Designing a minibinder against an X8 domain

The target is an X8 domain-containing protein from Magnoliopsida.

Target sequence: MANKAALALPLWLLLLSFTSETLLMVHGQEQKTWCVAKPSTEAAALQGILDYACSQVDCSIMEKGCPCSLPDNLINRASIAMNLYYQANGRNRWNCIFRNSALVVVTDPSYGKCIYA

Starting binder sequence: QEFTEEEKKEYTQGLEVAYKILIEQGGDPNDPEVKEAKKLIEEAKKNGISPEQFQEIFEILNFKMIEVEKAQEQQ

A model of the two together, with the target as the first chain:
Amino acid sequence: MANKAALALPLWLLLLSFTSETLLMVHGQEQKTWCVAKPSTEAAALQGILDYACSQVDCSIMEKGCPCSLPDNLINRASIAMNLYYQANGRNRWNCIFRNSALVVVTDPSYGKCIYA
Amino acid sequence: QEFTEEEKKEYTQGLEVAYKILIEQGGDPNDPEVKEAKKLIEEAKKNGISPEQFQEIFEILNFKMIEVEKAQEQQ
């Protein structure tokens, strides 16, 4: 875009524009992340995670008629619950371990009307 | 056993999210199976999605994600 204008005077401005990756690295911890279940996680483990997380935080967004009640499958419910727990505890990495059953993601996992915390 | 129109939209969006997470986690967008899943998702966006099609795409994405998980464990 600014090829012809950038040859002498505004070069440092163009370089600053191309260093946005460095700024992202400096602010990496401030980038919002979510905690979701690994697809390889067994059903019993998913159920245990769901029960534990919902004993610690308010899981009412998954109640019948609420935005996150569907799809009604275990991996989806466990992912919503573990993320609620993760967010409620300040997004610390150790709150997204769940015995190696969880992934930290930077993609917003929200879908339809179900907005992940 | 058909999805409602709203379910079709929401579940197709969920597959798009799962695809994005797969790529974010190191999945190869040039892998033939990953490309097939992407193609099927794009078709579902245009034509709607059946439960059988949803299950097919979901299984592909999960299989590839498990491959990524295993590769990460060996590094």

All structures and binding outcomes described here are computational estimates, and none has been measured.

The first variant makes two replacements in the starting binder, G to F at position 14 and N to D at position 62, and ranks far higher. In the binder's first helix, G14 only grazes target Y111, whereas F14 lies against target P71, N76 and Y111. Binder F54 also gains a contact with P71. Position 62, in the third helix, rests on target P39 both before and after. The new ring probably supplies the gain by filling space between a proline and a tyrosine, although the two replacements are not tested separately. This variant becomes the template, the design on which new variants are built and against which they are judged.

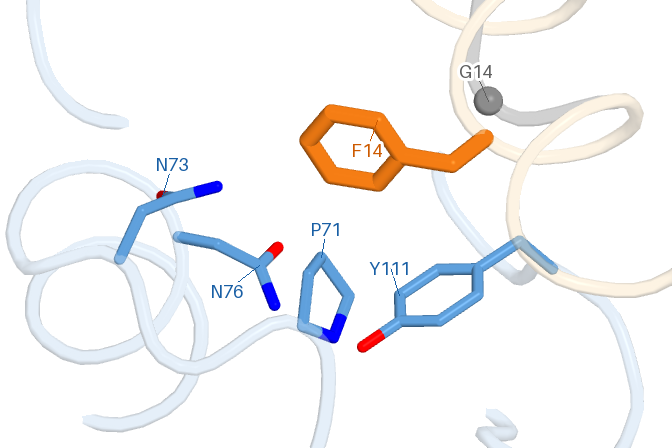
G to F at position 14 beside target P71, N73, N76 and Y111, with the old side chain in gray, the new one in orange and target residues in blue. Throughout, dashed lines are the polar contacts of just the one model drawn; the text follows the consensus of the predictions, so the two can differ.

Combining Y to D at position 11 with E to N at position 73 is predicted to be very damaging. In the template, Y11 covers target L70 and P71, while E73 only brushes target K38 and N100. The variant cannot be placed reliably on the target, so its contacts are unknown. A charged aspartate may suit the nonpolar patch poorly, but either replacement could contribute.

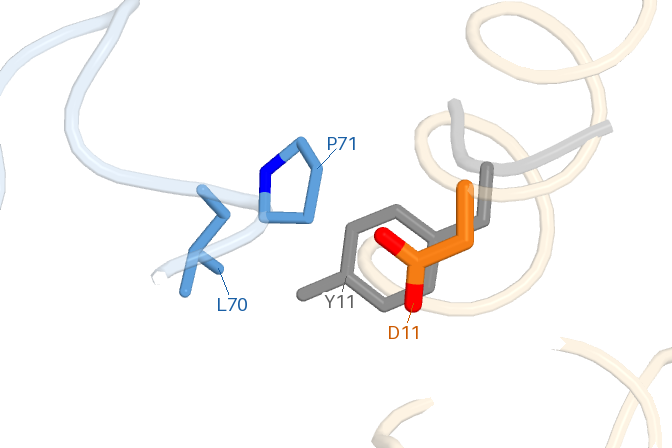
Y to D at position 11, with target L70 and P71.

V to T at position 34 is predicted to be tolerated, ranking about level with the template. This position is in the second helix, and neither side chain keeps a contact with the target. The replacement is not carried forward.

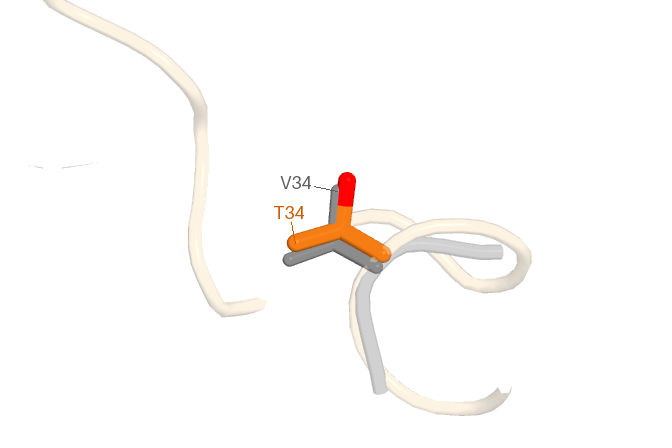
V to T at position 34, with no target residue near enough to draw.

With E to T at position 6 and E to S at position 24, the design ranks far lower. Binder E6 forms a salt bridge with target K113. Binder E24 lies against target V105 and V106, and makes hydrogen bonds to the backbone of V106 and T107 and to the T107 side chain. The variant has no dependable modelled placement. Serine is probably too short to reproduce these bonds, and threonine cannot form the salt bridge.

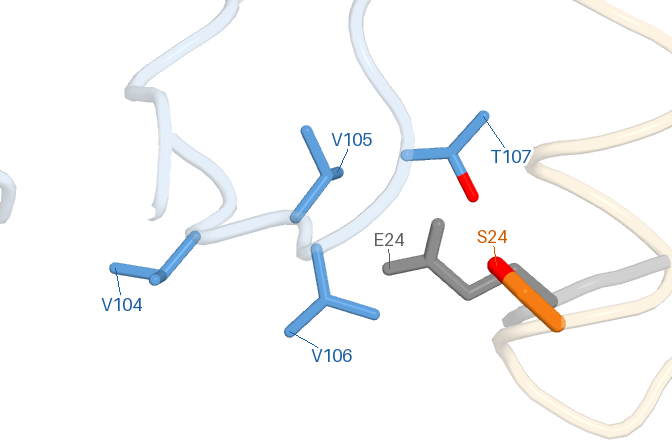
E to S at position 24, with target V104, V105, V106 and T107.

Q to E at position 55 leaves the ranking essentially unchanged. Neither residue at this third-helix position engages the target consistently, which may be why the added charge matters little. The template keeps Q55.

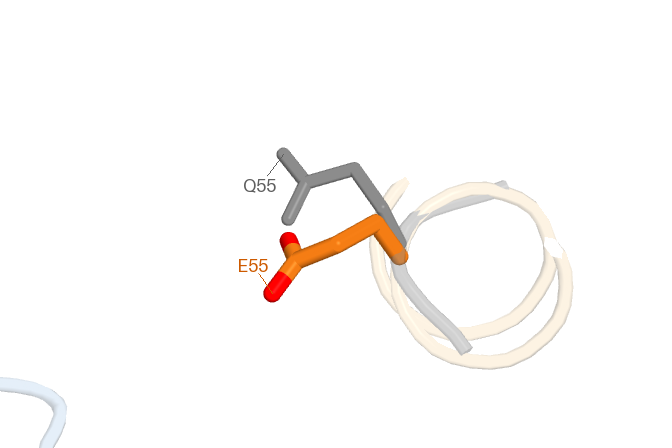
Q to E at position 55, with no target residue close enough to show.

The next variant pairs E to S at position 24 with E to Q at position 69, and is expected to hurt binding greatly. In the template, E69 rests against target K38 and hydrogen bonds to target S40. Glutamine could still make a hydrogen bond, but lacks the charge that complements a lysine. No trustworthy arrangement of the complex emerges. Both variants containing S24 fare badly, which points to the E24 hydrogen bonds as important, though each variant carries a second replacement.

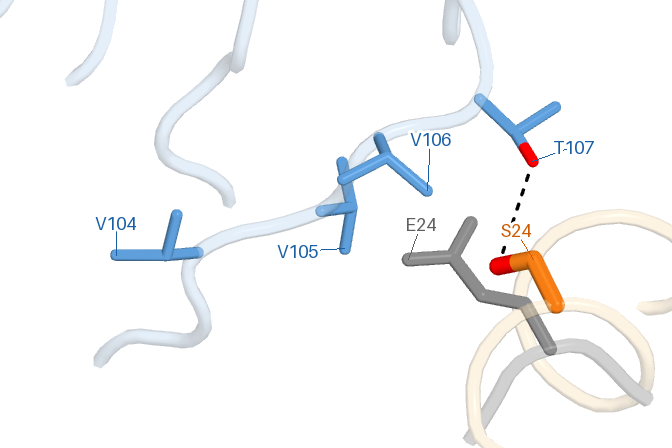
E to S at position 24, facing target residues V104 through T107.

Y to I at position 11 ranks about the same as the template. Where the tyrosine covers target L70 and P71, isoleucine only skims P71, and binder E7 comes into contact with L70. An aromatic ring thus appears dispensable here, perhaps because isoleucine is still nonpolar and E7 makes up some of the lost contact. Y11 stays in the template.

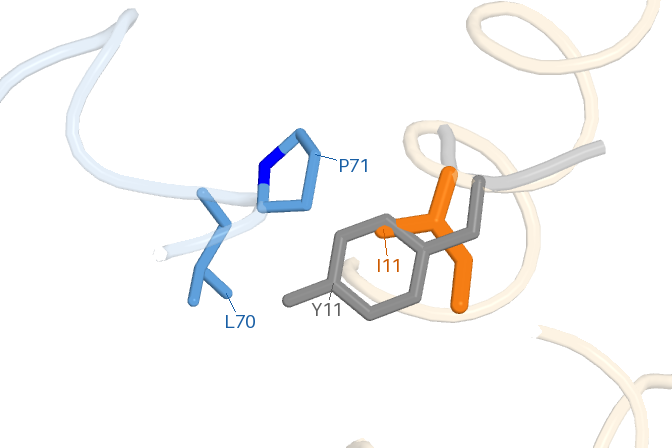
Y to I at position 11, with target L70 and P71.

Making I to Y at position 21 together with I to H at position 66 lowers the ranking sharply. Binder I21 sits against target T107, and binder I66 against target P39 and S40. The variant's position on the target is too uncertain to read contacts from. Tyrosine may be too bulky for the first site, or histidine too polar for the second.

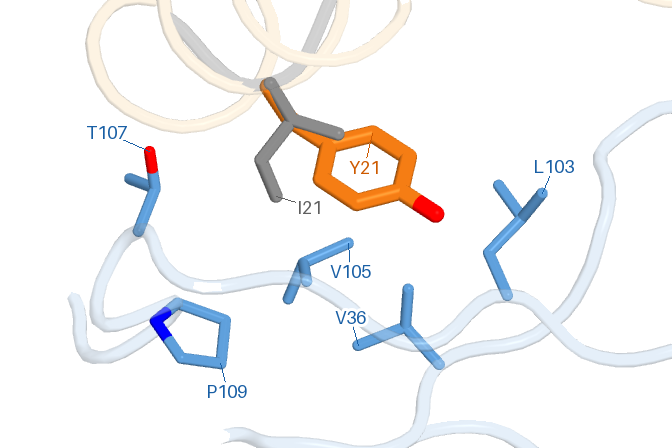
I to Y at position 21, overlaid on the template's pose, with target V36, L103, V105, T107 and P109.

F to Y at position 14 with E to D at position 69 is predicted to be damaging. Y14 keeps the ring's contacts with target P71, N76 and Y111. The shorter D69 gains a salt bridge with target K38 but loses the hydrogen bond to target S40. Elsewhere, binder I66 loses contact with target P39, and binder Q25 meets target L103. The losses around P39 and S40 may outweigh these gains, so a new salt bridge is no guarantee of a better design.

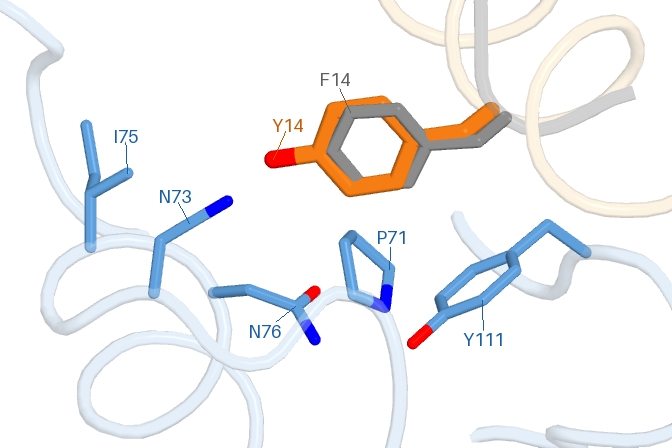
F to Y at position 14, with target P71, N73, I75, N76 and Y111.

A variant carrying F to V at position 14 and E to W at position 24 ranks far lower. It has no reliable docked structure, so any explanation rests on the template. Valine probably cannot span target P71, N76 and Y111 as the ring does, and tryptophan has no carboxylate to accept hydrogen bonds from target V106 and T107.

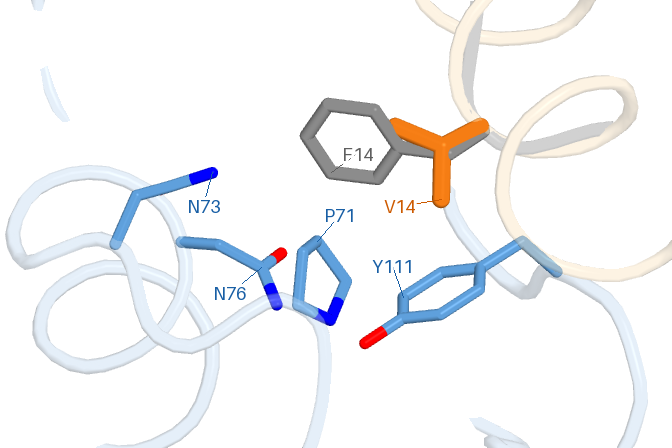
F to V at position 14, overlaid on the template's pose, with target P71, N73, N76 and Y111.

K to Y at position 20 and F to V at position 54 are together expected to hurt a great deal. Binder K20 lies along target T107, which the tyrosine hardly reaches. In the third helix, F54 meets target P71, while the smaller valine holds no lasting contact. Packing thins at two separate sites, and either loss could account for the drop.

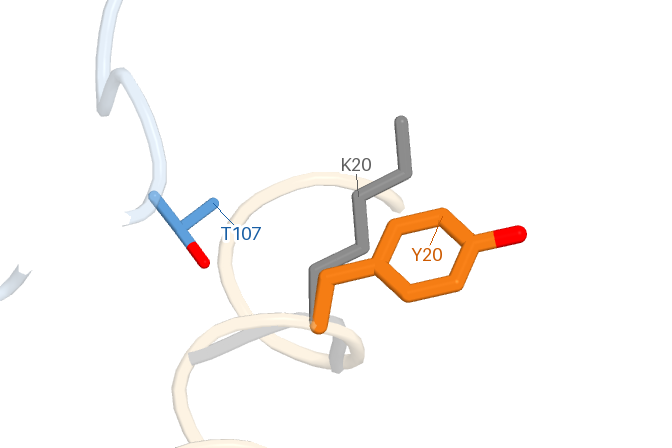
K to Y at position 20, with target T107.

The combination of F to K at position 14 and V to I at position 17 ranks lower. K14 still lies against target Y111 and forms a hydrogen bond to target N76, but both it and binder F54 lose contact with target P71. I17 rests on target P39's distant sequence counterpart, P109, as the valine does. The likeliest reading is that a new hydrogen bond does not repay the loss of nonpolar packing around P71.

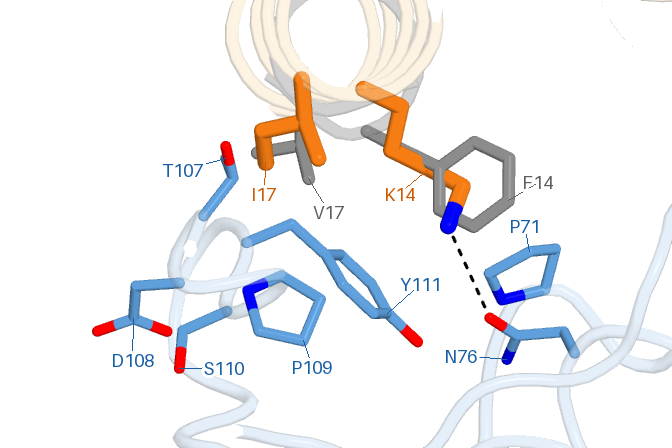
F to K at position 14 and V to I at position 17, with target P71, N76 and T107 through Y111.

On its own, F to Y at position 14 is predicted to be tolerated, with no real change in rank. Both rings contact target P71, N76 and Y111, and the hydroxyl brings no evident benefit. This suggests that D69 is the main liability in the earlier variant that combines it with Y14. The template retains F14.

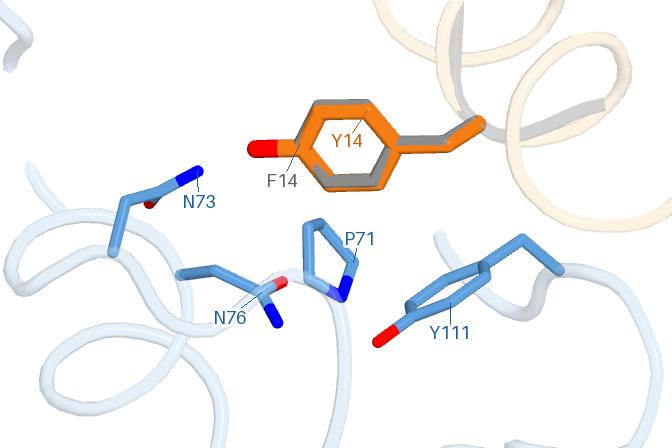
F to Y at position 14, with target P71, N73, N76 and Y111.

E to I at position 10 with E to D at position 73 is predicted to be advantageous. Binder E10 lies against target G112, whereas I10 settles on target Y111, the same tyrosine that binder F14 touches. Near the end of the third helix, D73 gives up the faint contacts of E73 with target K38 and N100. Extra nonpolar cover for Y111 is a plausible cause of the gain, although D73 may play a part. Both replacements enter the template.

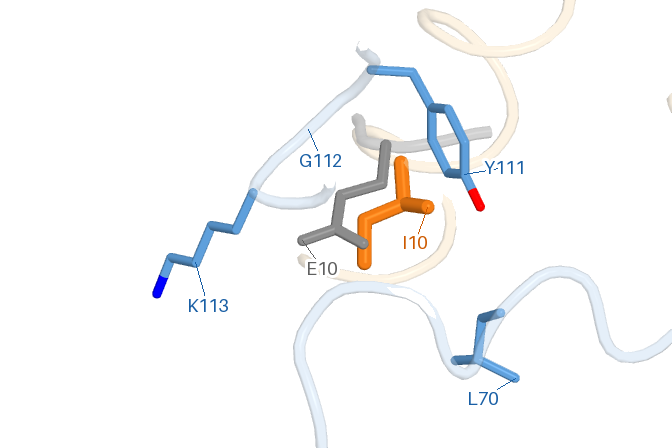
E to I at position 10, with target L70, Y111, G112 and K113.

On this template, V to T at position 34 ranks lower. Again neither residue holds a contact with the target, so the interface does not explain the result. A replacement that is neutral in one design need not stay neutral in another.

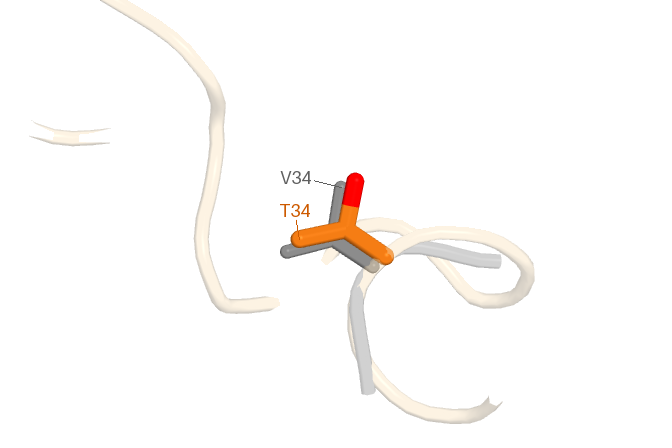
V to T at position 34, with no target residue within drawing range.

A large loss in binding is predicted for V to R at position 17 with E to Y at position 69. The template's V17 is a compact nonpolar partner for target P109, and its E69 engages target K38 and S40. The variant cannot be positioned with confidence. A long, charged arginine may crowd the proline, while tyrosine removes the negative charge beside the lysine.

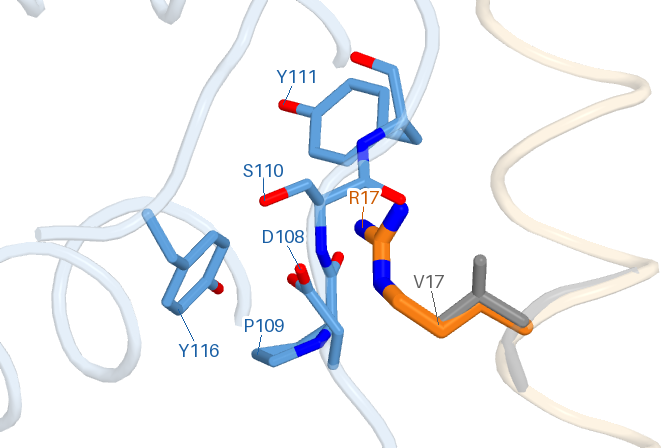
V to R at position 17, overlaid on the template's pose, with target D108, P109, S110, Y111 and Y116.

F to L at position 58 is expected to help. In the third helix, F58 presses against target I75, whereas L58 only lightly touches target N73. This reduced contact does not explain the gain, though the smaller side chain might let neighboring residues seat more comfortably. As the only replacement, L58 earns the credit and joins the template.

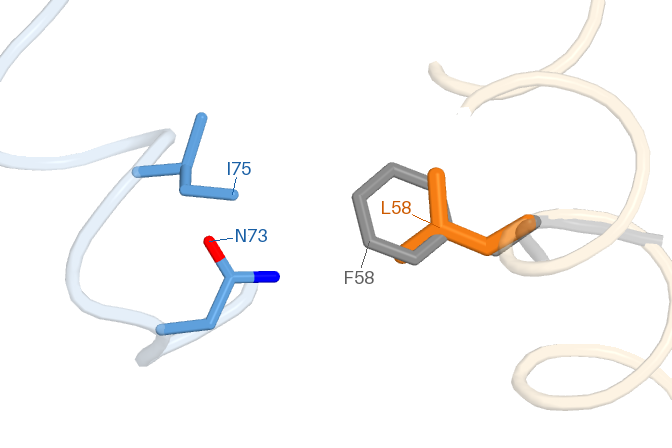
F to L at position 58, with target N73 and I75.

Pairing F to Y at position 14 with E to M at position 69 gives a variant that ranks lower. Y14 again preserves the contacts with target P71, N76 and Y111. M69 spreads over target K38, P39 and L103, but has neither the charge of glutamate nor its hydrogen bond to target S40. Since Y14 alone is tolerated on an earlier template, the cost probably comes from position 69, where polar bonding seems to count for more than broader packing.

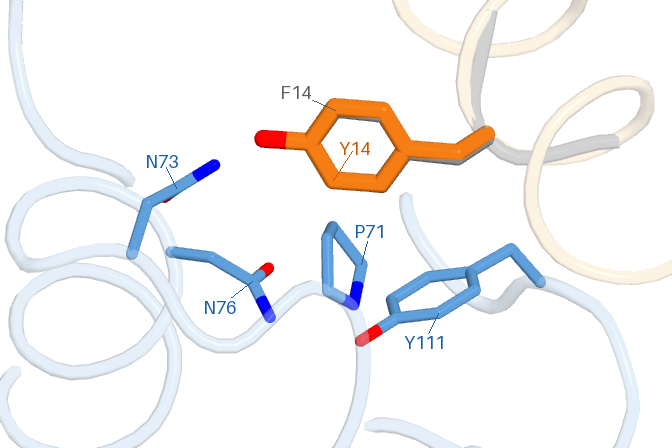
F to Y at position 14, among target P71, N73, N76 and Y111.

D to Y at position 62 with D to S at position 73 is predicted to be tolerated, ranking about equal to the template. Y62 keeps the contact with target P39 and extends to target I75. D73 grazes target K38 and N100 in this template, and S73 makes no consistent contact. Either both changes matter little or their effects cancel, and neither is adopted.

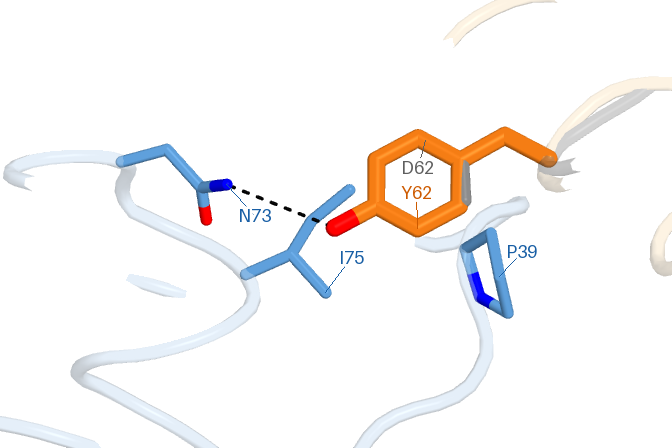
D to Y at position 62, with target P39, N73 and I75.

The best design overall is the template carrying I10, F14, L58, D62 and D73. It ranks far higher than the starting binder, and its interface is predicted with confidence.

Final sequence: QEFTEEEKKIYTQFLEVAYKILIEQGGDPNDPEVKEAKKLIEEAKKNGISPEQFQEILEILDFKMIEVEKAQDQQ

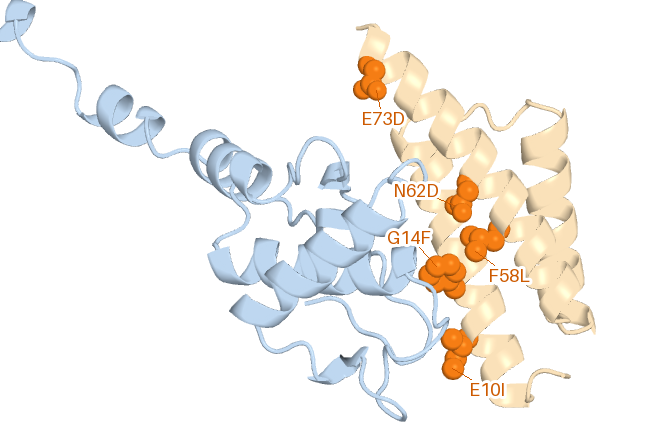
The whole final complex, with the target in pale blue, the binder in pale orange and the side chains that differ from the start as orange spheres.

For this target, the predictions favor an aromatic ring, F or Y, at binder position 14 to span target P71, N76 and Y111. They favor nonpolar support around it, with binder I10 on target Y111, binder F54 on target P71, and Y or I at position 11. At position 58, leucine is preferred to phenylalanine. Along the target stretch from V104 to G112, the best design keeps compact nonpolar side chains at binder positions 17 and 21, K20 against target T107, and hydrogen bonds to the target backbone from Q13, E24 and Q25. In the third helix, binder M65 and I66 cover target P39, and glutamate at position 69 appears to have the length and chemistry to engage both target K38 and S40. Binder positions 55, 62 and 73 look more permissive.

The predictions disfavor variants that give up E24, shorten or neutralize E69, remove the ring at position 14 or 54, put aspartate at position 11, or bring much larger side chains to positions 17 and 21. These warnings come from paired replacements, so they apply most firmly to the combinations tried.